# Tuning a nanobody against ferrous iron transport protein A

The target, ferrous iron transport protein A from a Gammaproteobacteria bacterium: MISLSMIKQGESARIIRYKSHPPHAHQLQSLGLVPGTVVSIHRVAPLGDPIHLKLRDYDLCLRRDDLECISVAQITR

The starting nanobody: QVQLQESGGGLVQAGGSLRLSCAASERTLSNYSIGWFRQGPGKEREFAAAIAWSTGSTYYADSVKGRFTISRDNDKNTVYLQMNSLKPDDTAVYYCAAGKTAGSVIPLNASSYPYWGQGTQVTVSS

Backbone model:
């Protein structure tokens, strides 16, 4: 089980749980980053940030640090 | 409830510059992404640029990256879009939009932004 911040460009993962609760964790969940959701890393900028994340119905741009609190199961293939 | 008022649109020659302003009525924007969408003739509204208010993190669509710069003025609750090297394809109605967000996260879809200004026309002639 790994952090969402470790998923690489072109890969997907399913959110399992939040392993910590930084001040903005509740609002990340309100943006759709909730347990059970499949997310894909569409693009990582050349310097490693920002990250373009795709969900089923929408896209978010965010930073790697925003993802460290989220545990995921990687989806290969 | 956020009320947004754009200004700064107009007619400009290709290669020219314009600065758009978006004044927000709300005093507290700390949990908001504020940004610009644009809609060209016969096209769907598309993301151009946005800034996460609390962190100052910015994101630009590929079509404007390197030519447009978004910034904020905390004291005036205002977001600016500096548009340089304008091309006829930049002709559009530019809408300021606000949506709640977290940290440096910037939502990229218009559906994530419940608050909108009335729009300002930018026309770039050849």
């Amino acid at each position: 089980m790994i952090s969402l911040s470790m998923i690489k460009q072109g890969e997907s993962a399913r959110i399992i749980r939040y392993k910590s609760h930084p001040p903005h964790a509740h609002q990340l969940q309100s943006l759709g980053l909730v347990p059970g959701t499949v997310v894909s890393i569409h693009r990582v900028a050349p310097l490693g940030d920002p990250i373009h994340l795709k969900l089923r119905d929408y896209d978010l741009c965010l930073r790697r640090d925003d993802l460290e609190c989220i545990s995921v199961a990687q989806i290969t293939r | 409830q956020v009320q947004l008022q754009e200004s700064g649109g107009g007619l400009v020659q290709a290669g020219g510059s314009l600065r758009l302003s978006c004044a927000a009525s709300e005093r507290t924007l700390s949990n908001y992404s504020i940004g610009w969408f644009r809609q060209g003739p016969g096209k769907e509204r598309e993301f151009a640029a946005a800034i996460a208010w609390s962190t100052g993190s910015t994101y630009y669509a590929d079509s404007v990256k390197g030519r447009f710069t978004i910034s904020r003025d905390n004291d005036k609750n205002t977001v600016y879009l500096q548009m340089n090297s304008l091309k006829p394809d930049d002709t559009a109605v530019y809408y300021c939009a606000a949506g709640k967000t977290a940290g440096s996260v910037i939502p990229l879809n218009a559906s994530s932004y419940p608050y909108w200004g009335q729009g300002t026309q930018v026309t770039v002639s050849s």

The site combined a helical patch of the target, including His24, Gln27, Leu28 and Leu31, with a strand running from Tyr58 to Leu62. The nanobody's third binding loop, CDR3, spanned both and formed backbone hydrogen bonds with the strand. Its CDR2 loop lay near the target's Pro50.

All structures here were computed, and every verdict on binding came from a prediction rather than a measurement. Residues are numbered sequentially along each chain, not by an antibody scheme. Substitutions always refer to the binder, and each mutant was made from and compared with the running best.

## CDR2 and the core of CDR3

The first mutant carried S57T in CDR2, where the binder's Ser57 only grazed the target's Arg63. With this substitution, binding was predicted to persist about unchanged, and the starting design stayed in place. Threonine also just brushed Arg63, so its extra methyl group probably reached too little surface to matter.

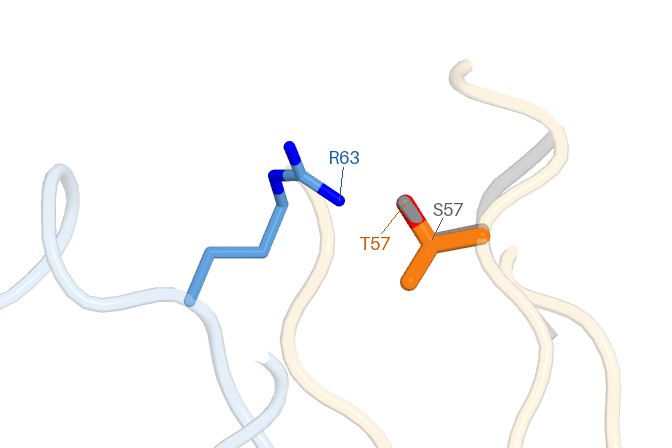
S57T beside the target's Arg63, with the old side chain in gray, the new one in orange and target residues in blue. These views use one predicted model apiece and draw its polar contacts as dashes; the discussion ignores those that don't recur across predictions.

V105M and N109Y were evaluated together. The binder's Val105 sat against the target's Leu31, Leu60 and Leu62, while Asn109 rested on target Tyr58 and hydrogen-bonded to the backbone of Asp59. The predicted effect was unfavorable, and the pair was dropped. The mutant had no reliable modelled placement. Either larger side chain might have crowded the interface, but their effects could not be separated.

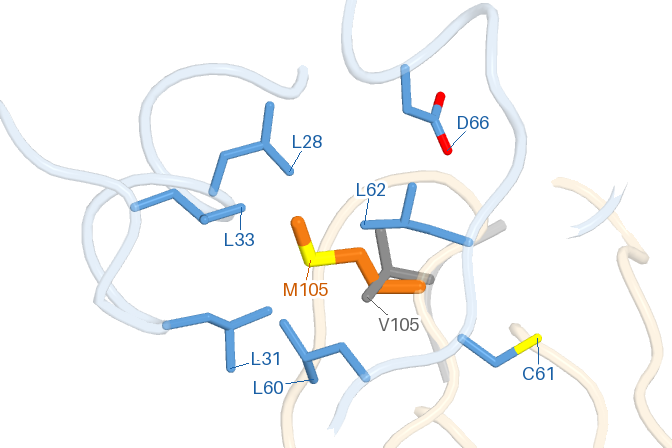
V105M among the target's Leu28, Leu31, Leu60 and Leu62.

I106M altered a CDR3 residue whose backbone hydrogen-bonded to that of the target's Cys61. For this binder, the predicted association was favored over the starting design, and it became the running best. Met106 kept the backbone bond and added side-chain contact with Cys61. The binder's Tyr59 also gained packing and a hydrogen bond with target His52. The flexible methionine probably covered the strand more closely, though the shift at Tyr59 may have contributed.

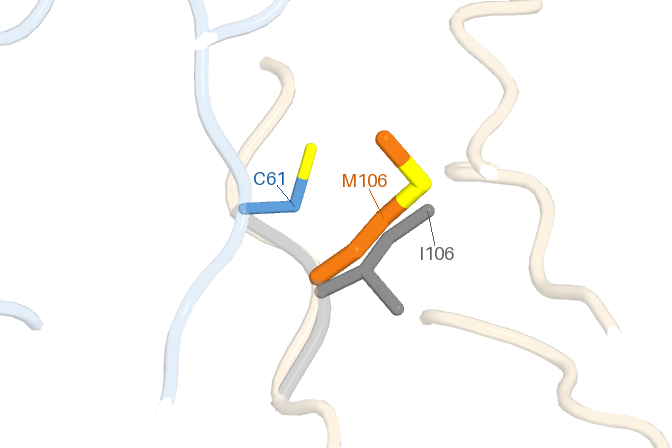
I106M next to the target's Cys61.

N109G removed the side chain that lay on the target's Tyr58, at a position also hydrogen-bonded to target Asp59. The computed binding call was a loss, so Asn109 stayed. Glycine retained only a faint touch on Asp59. Losing both the packing and the hydrogen bond, perhaps along with some backbone stiffness, likely loosened this end of the loop.

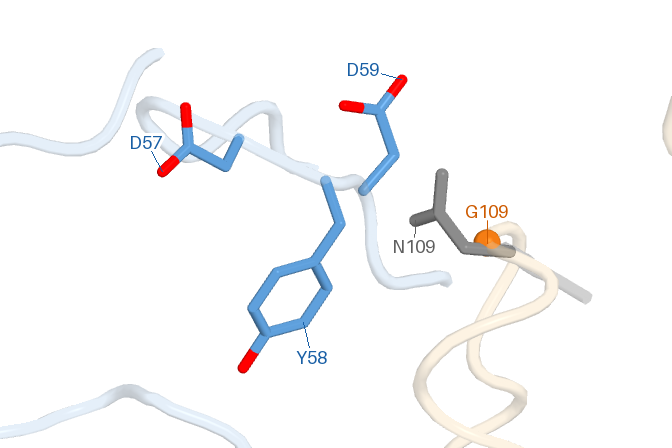
N109G near the target's Asp57, Tyr58 and Asp59.

The next mutant combined S104D with N109Y, again replacing the asparagine beside target Tyr58 and Asp59. The binder's Ser104 leaned on the target's Arg63 and hydrogen-bonded to its backbone and to Asp66. This variant was expected to bind far more weakly than the running best and was discarded. The prediction did not settle on a dependable arrangement. A new negative charge beside Asp66 could have been repulsive, but N109Y had now appeared in two unfavorable pairs, and neither substitution was tested alone.

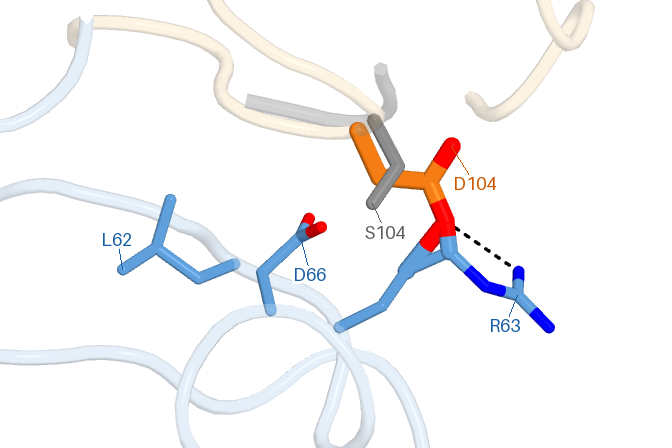
S104D beside the target's Leu62, Arg63 and Asp66.

## The helical patch

A102M lengthened a small CDR3 residue that touched the target's His24 and Gln27 and bonded to Gln27 through its backbone. With it, predicted binding stayed much the same, and it was not carried forward. Met102 kept the hydrogen bond and the His24 contact but exchanged packing on Gln27 for target Pro23, while the binder's Val105 picked up Gln27. The contacts seemed to have been rearranged with little net benefit.

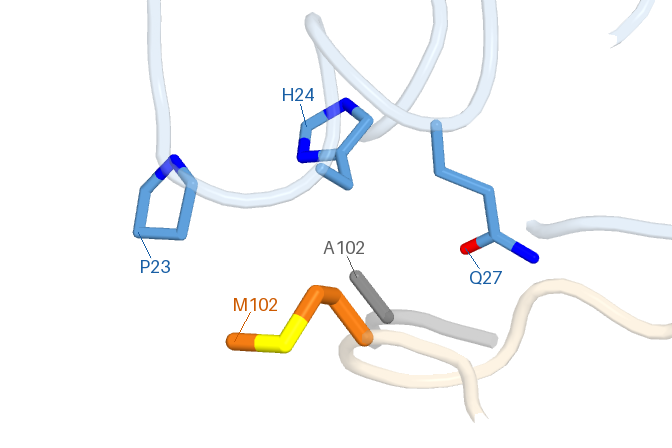
A102M beside the target's Pro23, His24 and Gln27.

S112Y placed an aromatic ring late in CDR3, where serine had made only glancing contact with the target's Tyr58. Its effect on binding was computed to be about neutral, so Ser112 remained. The tyrosine reached target Leu31 and the binder's Val105 gained Gln27, but the binder's Pro107 lost contact with target Leu60. These gains and losses may have cancelled.

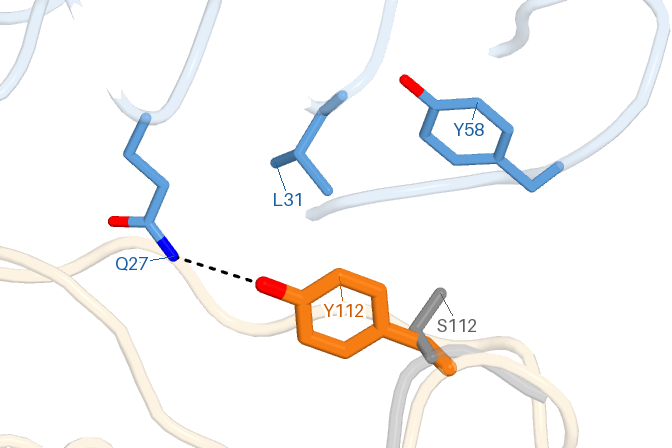
S112Y with the target's Gln27, Leu31 and Tyr58.

## CDR2 and its CDR3 neighbors

Y59Q and L108M changed two loops at once. The binder's Tyr59 covered the target's Pro50, His52 and Cys61 and hydrogen-bonded to His52. Leu108 nestled among target His52, Asp59, Leu60 and Cys61, with a backbone bond to Asp59. The predicted association was strongly disfavored relative to the running best, and neither substitution was kept. No trustworthy bound structure emerged. Both original residues touched His52 and Cys61, so replacing them with flexible chains may have undone a shared patch of packing.

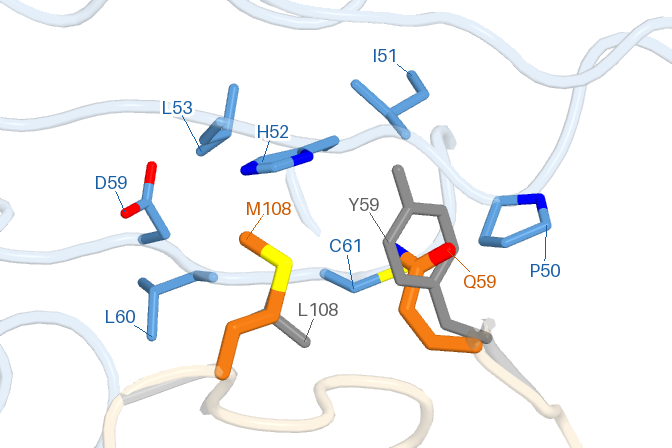
L108M and Y59Q, laid onto the earlier design's pose, near the target's Pro50, His52, Asp59, Leu60 and Cys61.

S57M returned to the CDR2 serine at the fringe of the target's Arg63. The predicted binding call was a gain, and this mutant, carrying S57M and I106M, became the running best. Met57 lay against both Pro50 and Arg63 of the target, and the binder's Val105 gained Gln27. The binder also gave up Ala102's packing on Gln27, Ser104's hydrogen bond to Asp66 and Pro107's contact with Leu60. Since threonine had changed little here, reach was probably what counted: methionine could span the gap to the proline ring and the arginine.

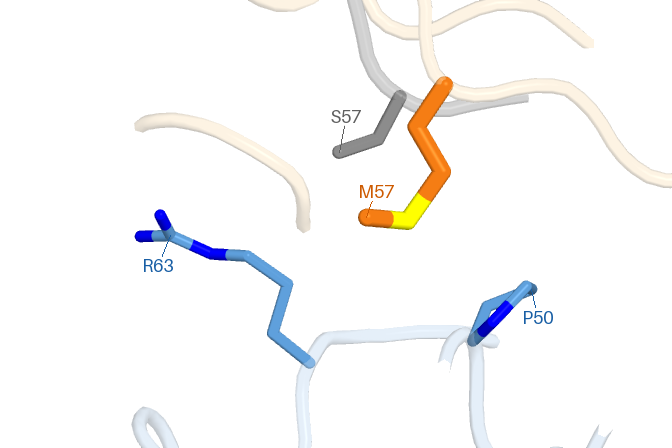
S57M with the target's Pro50 and Arg63.

A102V and V105I enlarged two nonpolar CDR3 residues. Ala102 now touched the target's His24 and kept its backbone bond to Gln27, while Val105 met target Gln27, Leu28 and Leu62. The double mutant was expected to bind more strongly than the running best, and both substitutions were carried forward. Val102 added contact with target Pro23, and Ile105 added His24, each retaining its earlier partners. A little more hydrocarbon probably filled the space along the helix, although the credit could not be divided between them.

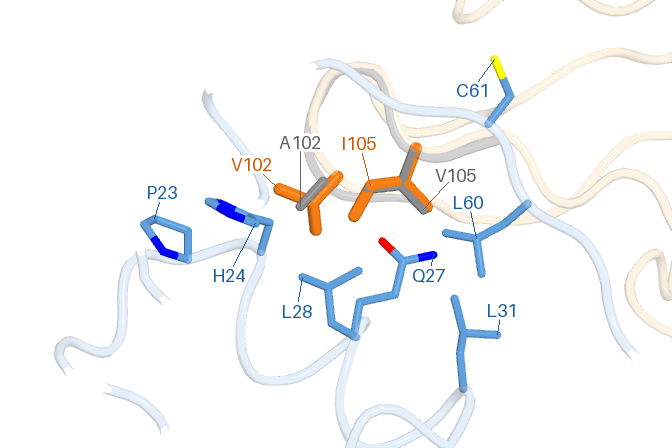
V105I and A102V near the target's Pro23, His24, Gln27, Leu28 and Leu31.

T58Y changed the residue between the binder's Met57 and Tyr59, a threonine that scarcely reached the target's Pro50. Binding was predicted to hold about steady, and Thr58 was retained. The much larger tyrosine still only skimmed Pro50, suggesting that this side chain pointed away from the target.

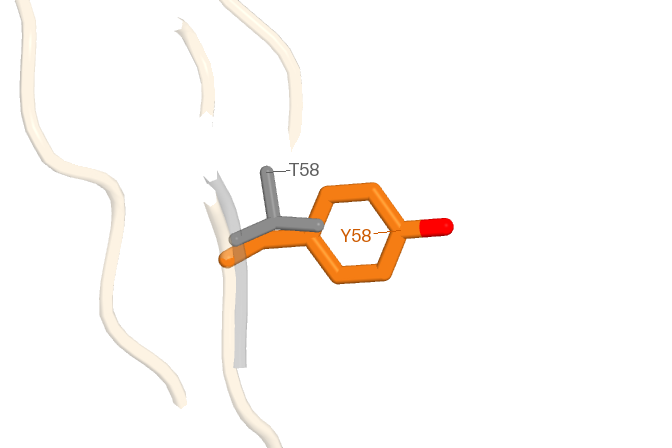
T58Y, with no target residue close enough to be drawn.

## Position 108 and the target strand

L108H put a polar ring in place of the leucine that sat among the target's His52, Asp59, Leu60 and Cys61. The computed effect was strongly unfavorable, and the running best stood. Histidine kept the same neighbors and the backbone bond to Asp59. Elsewhere, however, the binder's Ile105 lost target His24, and Asn109 lost its hydrogen bond to Asp59. The flat ring may have fitted poorly enough to shift the loop.

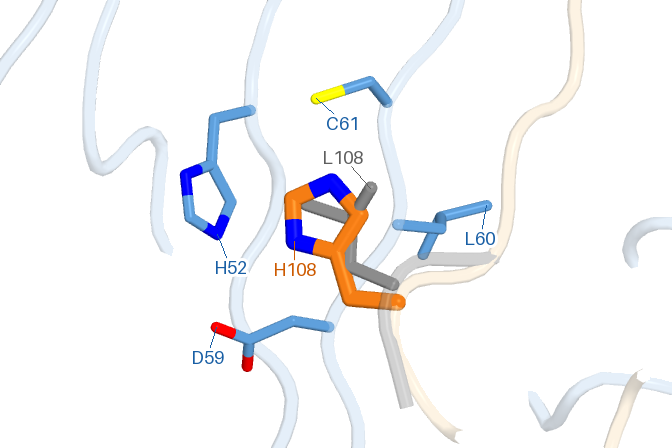
L108H among the target's His52, Asp59, Leu60 and Cys61.

L108D introduced a carboxylate at the same position, where leucine packed on the strand and bonded to the backbone of target Asp59. The predicted association was heavily disfavored relative to the running best, so it was set aside. The modelled binder found no convincing place on the target. Aspartate would have removed nonpolar surface and put a partly buried charge near the like-charged Asp59, both plausible costs.

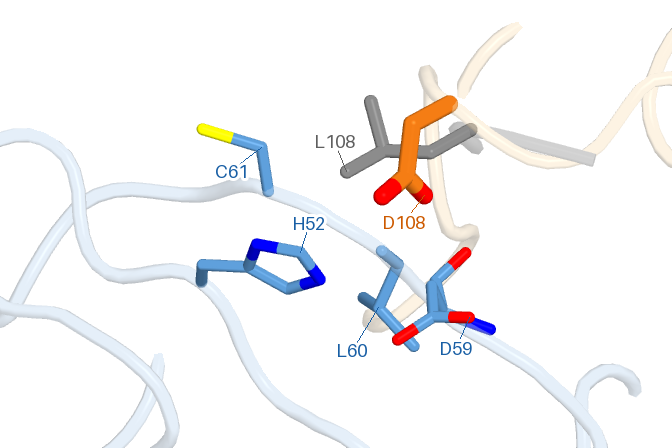
L108D, laid onto the earlier design's pose, with the target's His52, Asp59, Leu60 and Cys61.

L108F offered a larger nonpolar side chain for leucine's place between target His52 and the strand. The predicted call was a large loss, and Leu108 again remained. Phenylalanine kept all of leucine's partners and its backbone bond, while the binder's Ile105 lost target His24. That small change hardly explained the size of the drop. Together with histidine and aspartate, it suggested that the position needed leucine's shape as well as its nonpolar character.

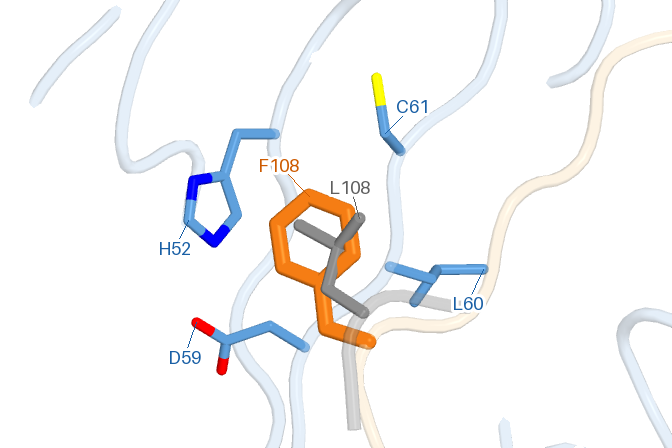
L108F among the target's His52, Asp59, Leu60 and Cys61.

Y59A and L108I revisited the two binder residues that shared the target's His52 and Cys61, with Tyr59 also covering Pro50 and Leu108 meeting Asp59 and Leu60. The variant was expected to bind much more weakly than the running best and was not kept. Ala59 touched only Cys61, losing Pro50 and both kinds of contact with His52. Ile108 held on to His52 and Asp59, including the backbone bond, but lost Leu60 and Cys61. Packing thinned at both positions, so either or both could have been responsible.

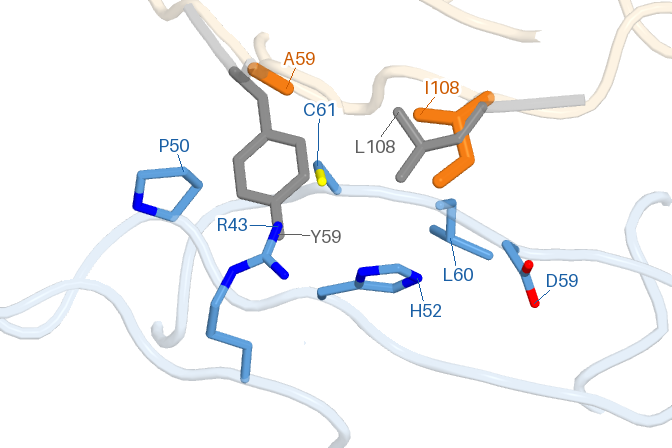
L108I and Y59A near the target's Pro50, His52, Asp59, Leu60 and Cys61.

## The middle of CDR3

I105S put a small polar residue where isoleucine touched the target's His24, Gln27, Leu28 and Leu62. With this substitution, binding was predicted to weaken sharply, so Ile105 stayed. Serine reached only Leu62, and the loop's contacts shifted around it. The binder's Val102 traded target Pro23 for Gln27 and Leu31, Met106 gained target Pro50, and the binder's Lys100 and Thr101 lost their hydrogen bonds to Gln27. Isoleucine had probably served as a nonpolar wedge between helix and strand, holding its neighbors in position.

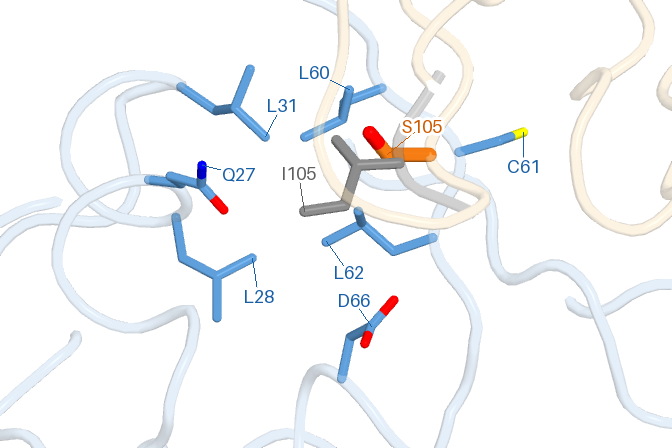
I105S among the target's Gln27, Leu28, Leu31, Leu60 and Leu62.

M106T shortened the residue that both packed against the target's Cys61 and bonded to its backbone. The predicted effect was roughly neutral, and Met106 was retained. Threonine preserved both interactions, which suggested that methionine's length was not essential.

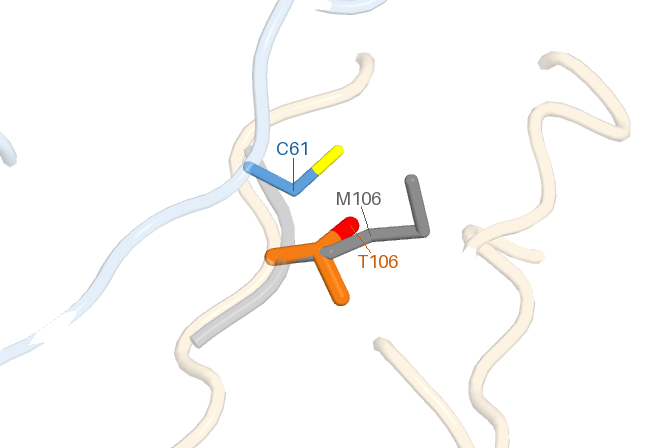
M106T next to the target's Cys61.

M106V replaced the same methionine on target Cys61 with a nonpolar residue of about threonine's size. The predicted association was disfavored relative to the running best, and the substitution was dropped. Valine kept the backbone bond but lost the packing, resembling the original isoleucine. Across these variants, the outcome followed side-chain contact with Cys61, though the contacts did not reveal why threonine achieved it and valine did not.

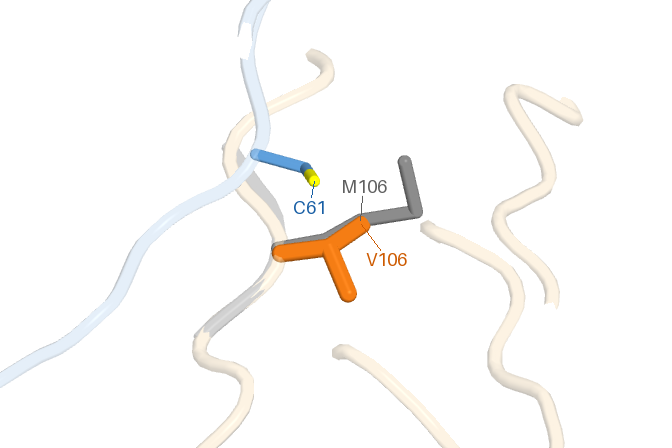
M106V next to the target's Cys61.

## What the target wants

The best design overall carried S57M, A102V, V105I and I106M. It was predicted to bind far better than the start, with moderate confidence in its modelled interface.

Its sequence: QVQLQESGGGLVQAGGSLRLSCAASERTLSNYSIGWFRQGPGKEREFAAAIAWSTGMTYYADSVKGRFTISRDNDKNTVYLQMNSLKPDDTAVYYCAAGKTVGSIMPLNASSYPYWGQGTQVTVSS

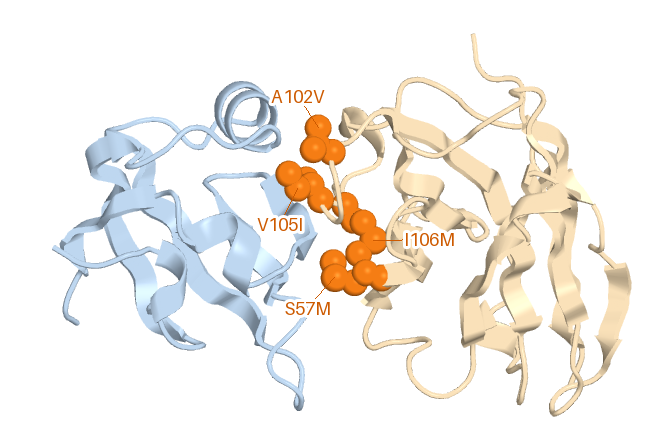
The whole final complex, with the target in pale blue, the binder in pale orange and the side chains that differ from the start as orange spheres.

The predictions favored a CDR3 paired with the target's strand, through backbone bonds from binder positions 106 and 108 to target Cys61 and Asp59. Those bonds alone were not enough. Position 108 favored leucine over every single replacement tried, whether polar, acidic or aromatic. Position 106 favored a side chain that touched Cys61, either methionine or threonine. Position 109 did better with asparagine, resting on target Tyr58 and bonded to Asp59, than with glycine.

Along the helix, the predictions favored moderate nonpolar bulk, with Val102 and Ile105 as a pair. In CDR2, they favored a long methionine at 57 reaching target Pro50 and Arg63. Tyr59, against target His52, appeared worth keeping, although it was only changed alongside Leu108.

The clearest things to avoid were histidine, aspartate or phenylalanine at 108 and serine at 105, followed by glycine at 109 and valine at 106. Asp104, Met105 and Tyr109 remained suspect, having appeared only in unfavorable pairs. Tyrosine at 58 or 112 brought no clear predicted benefit, so added bulk seemed to help only where it extended the packing already in place.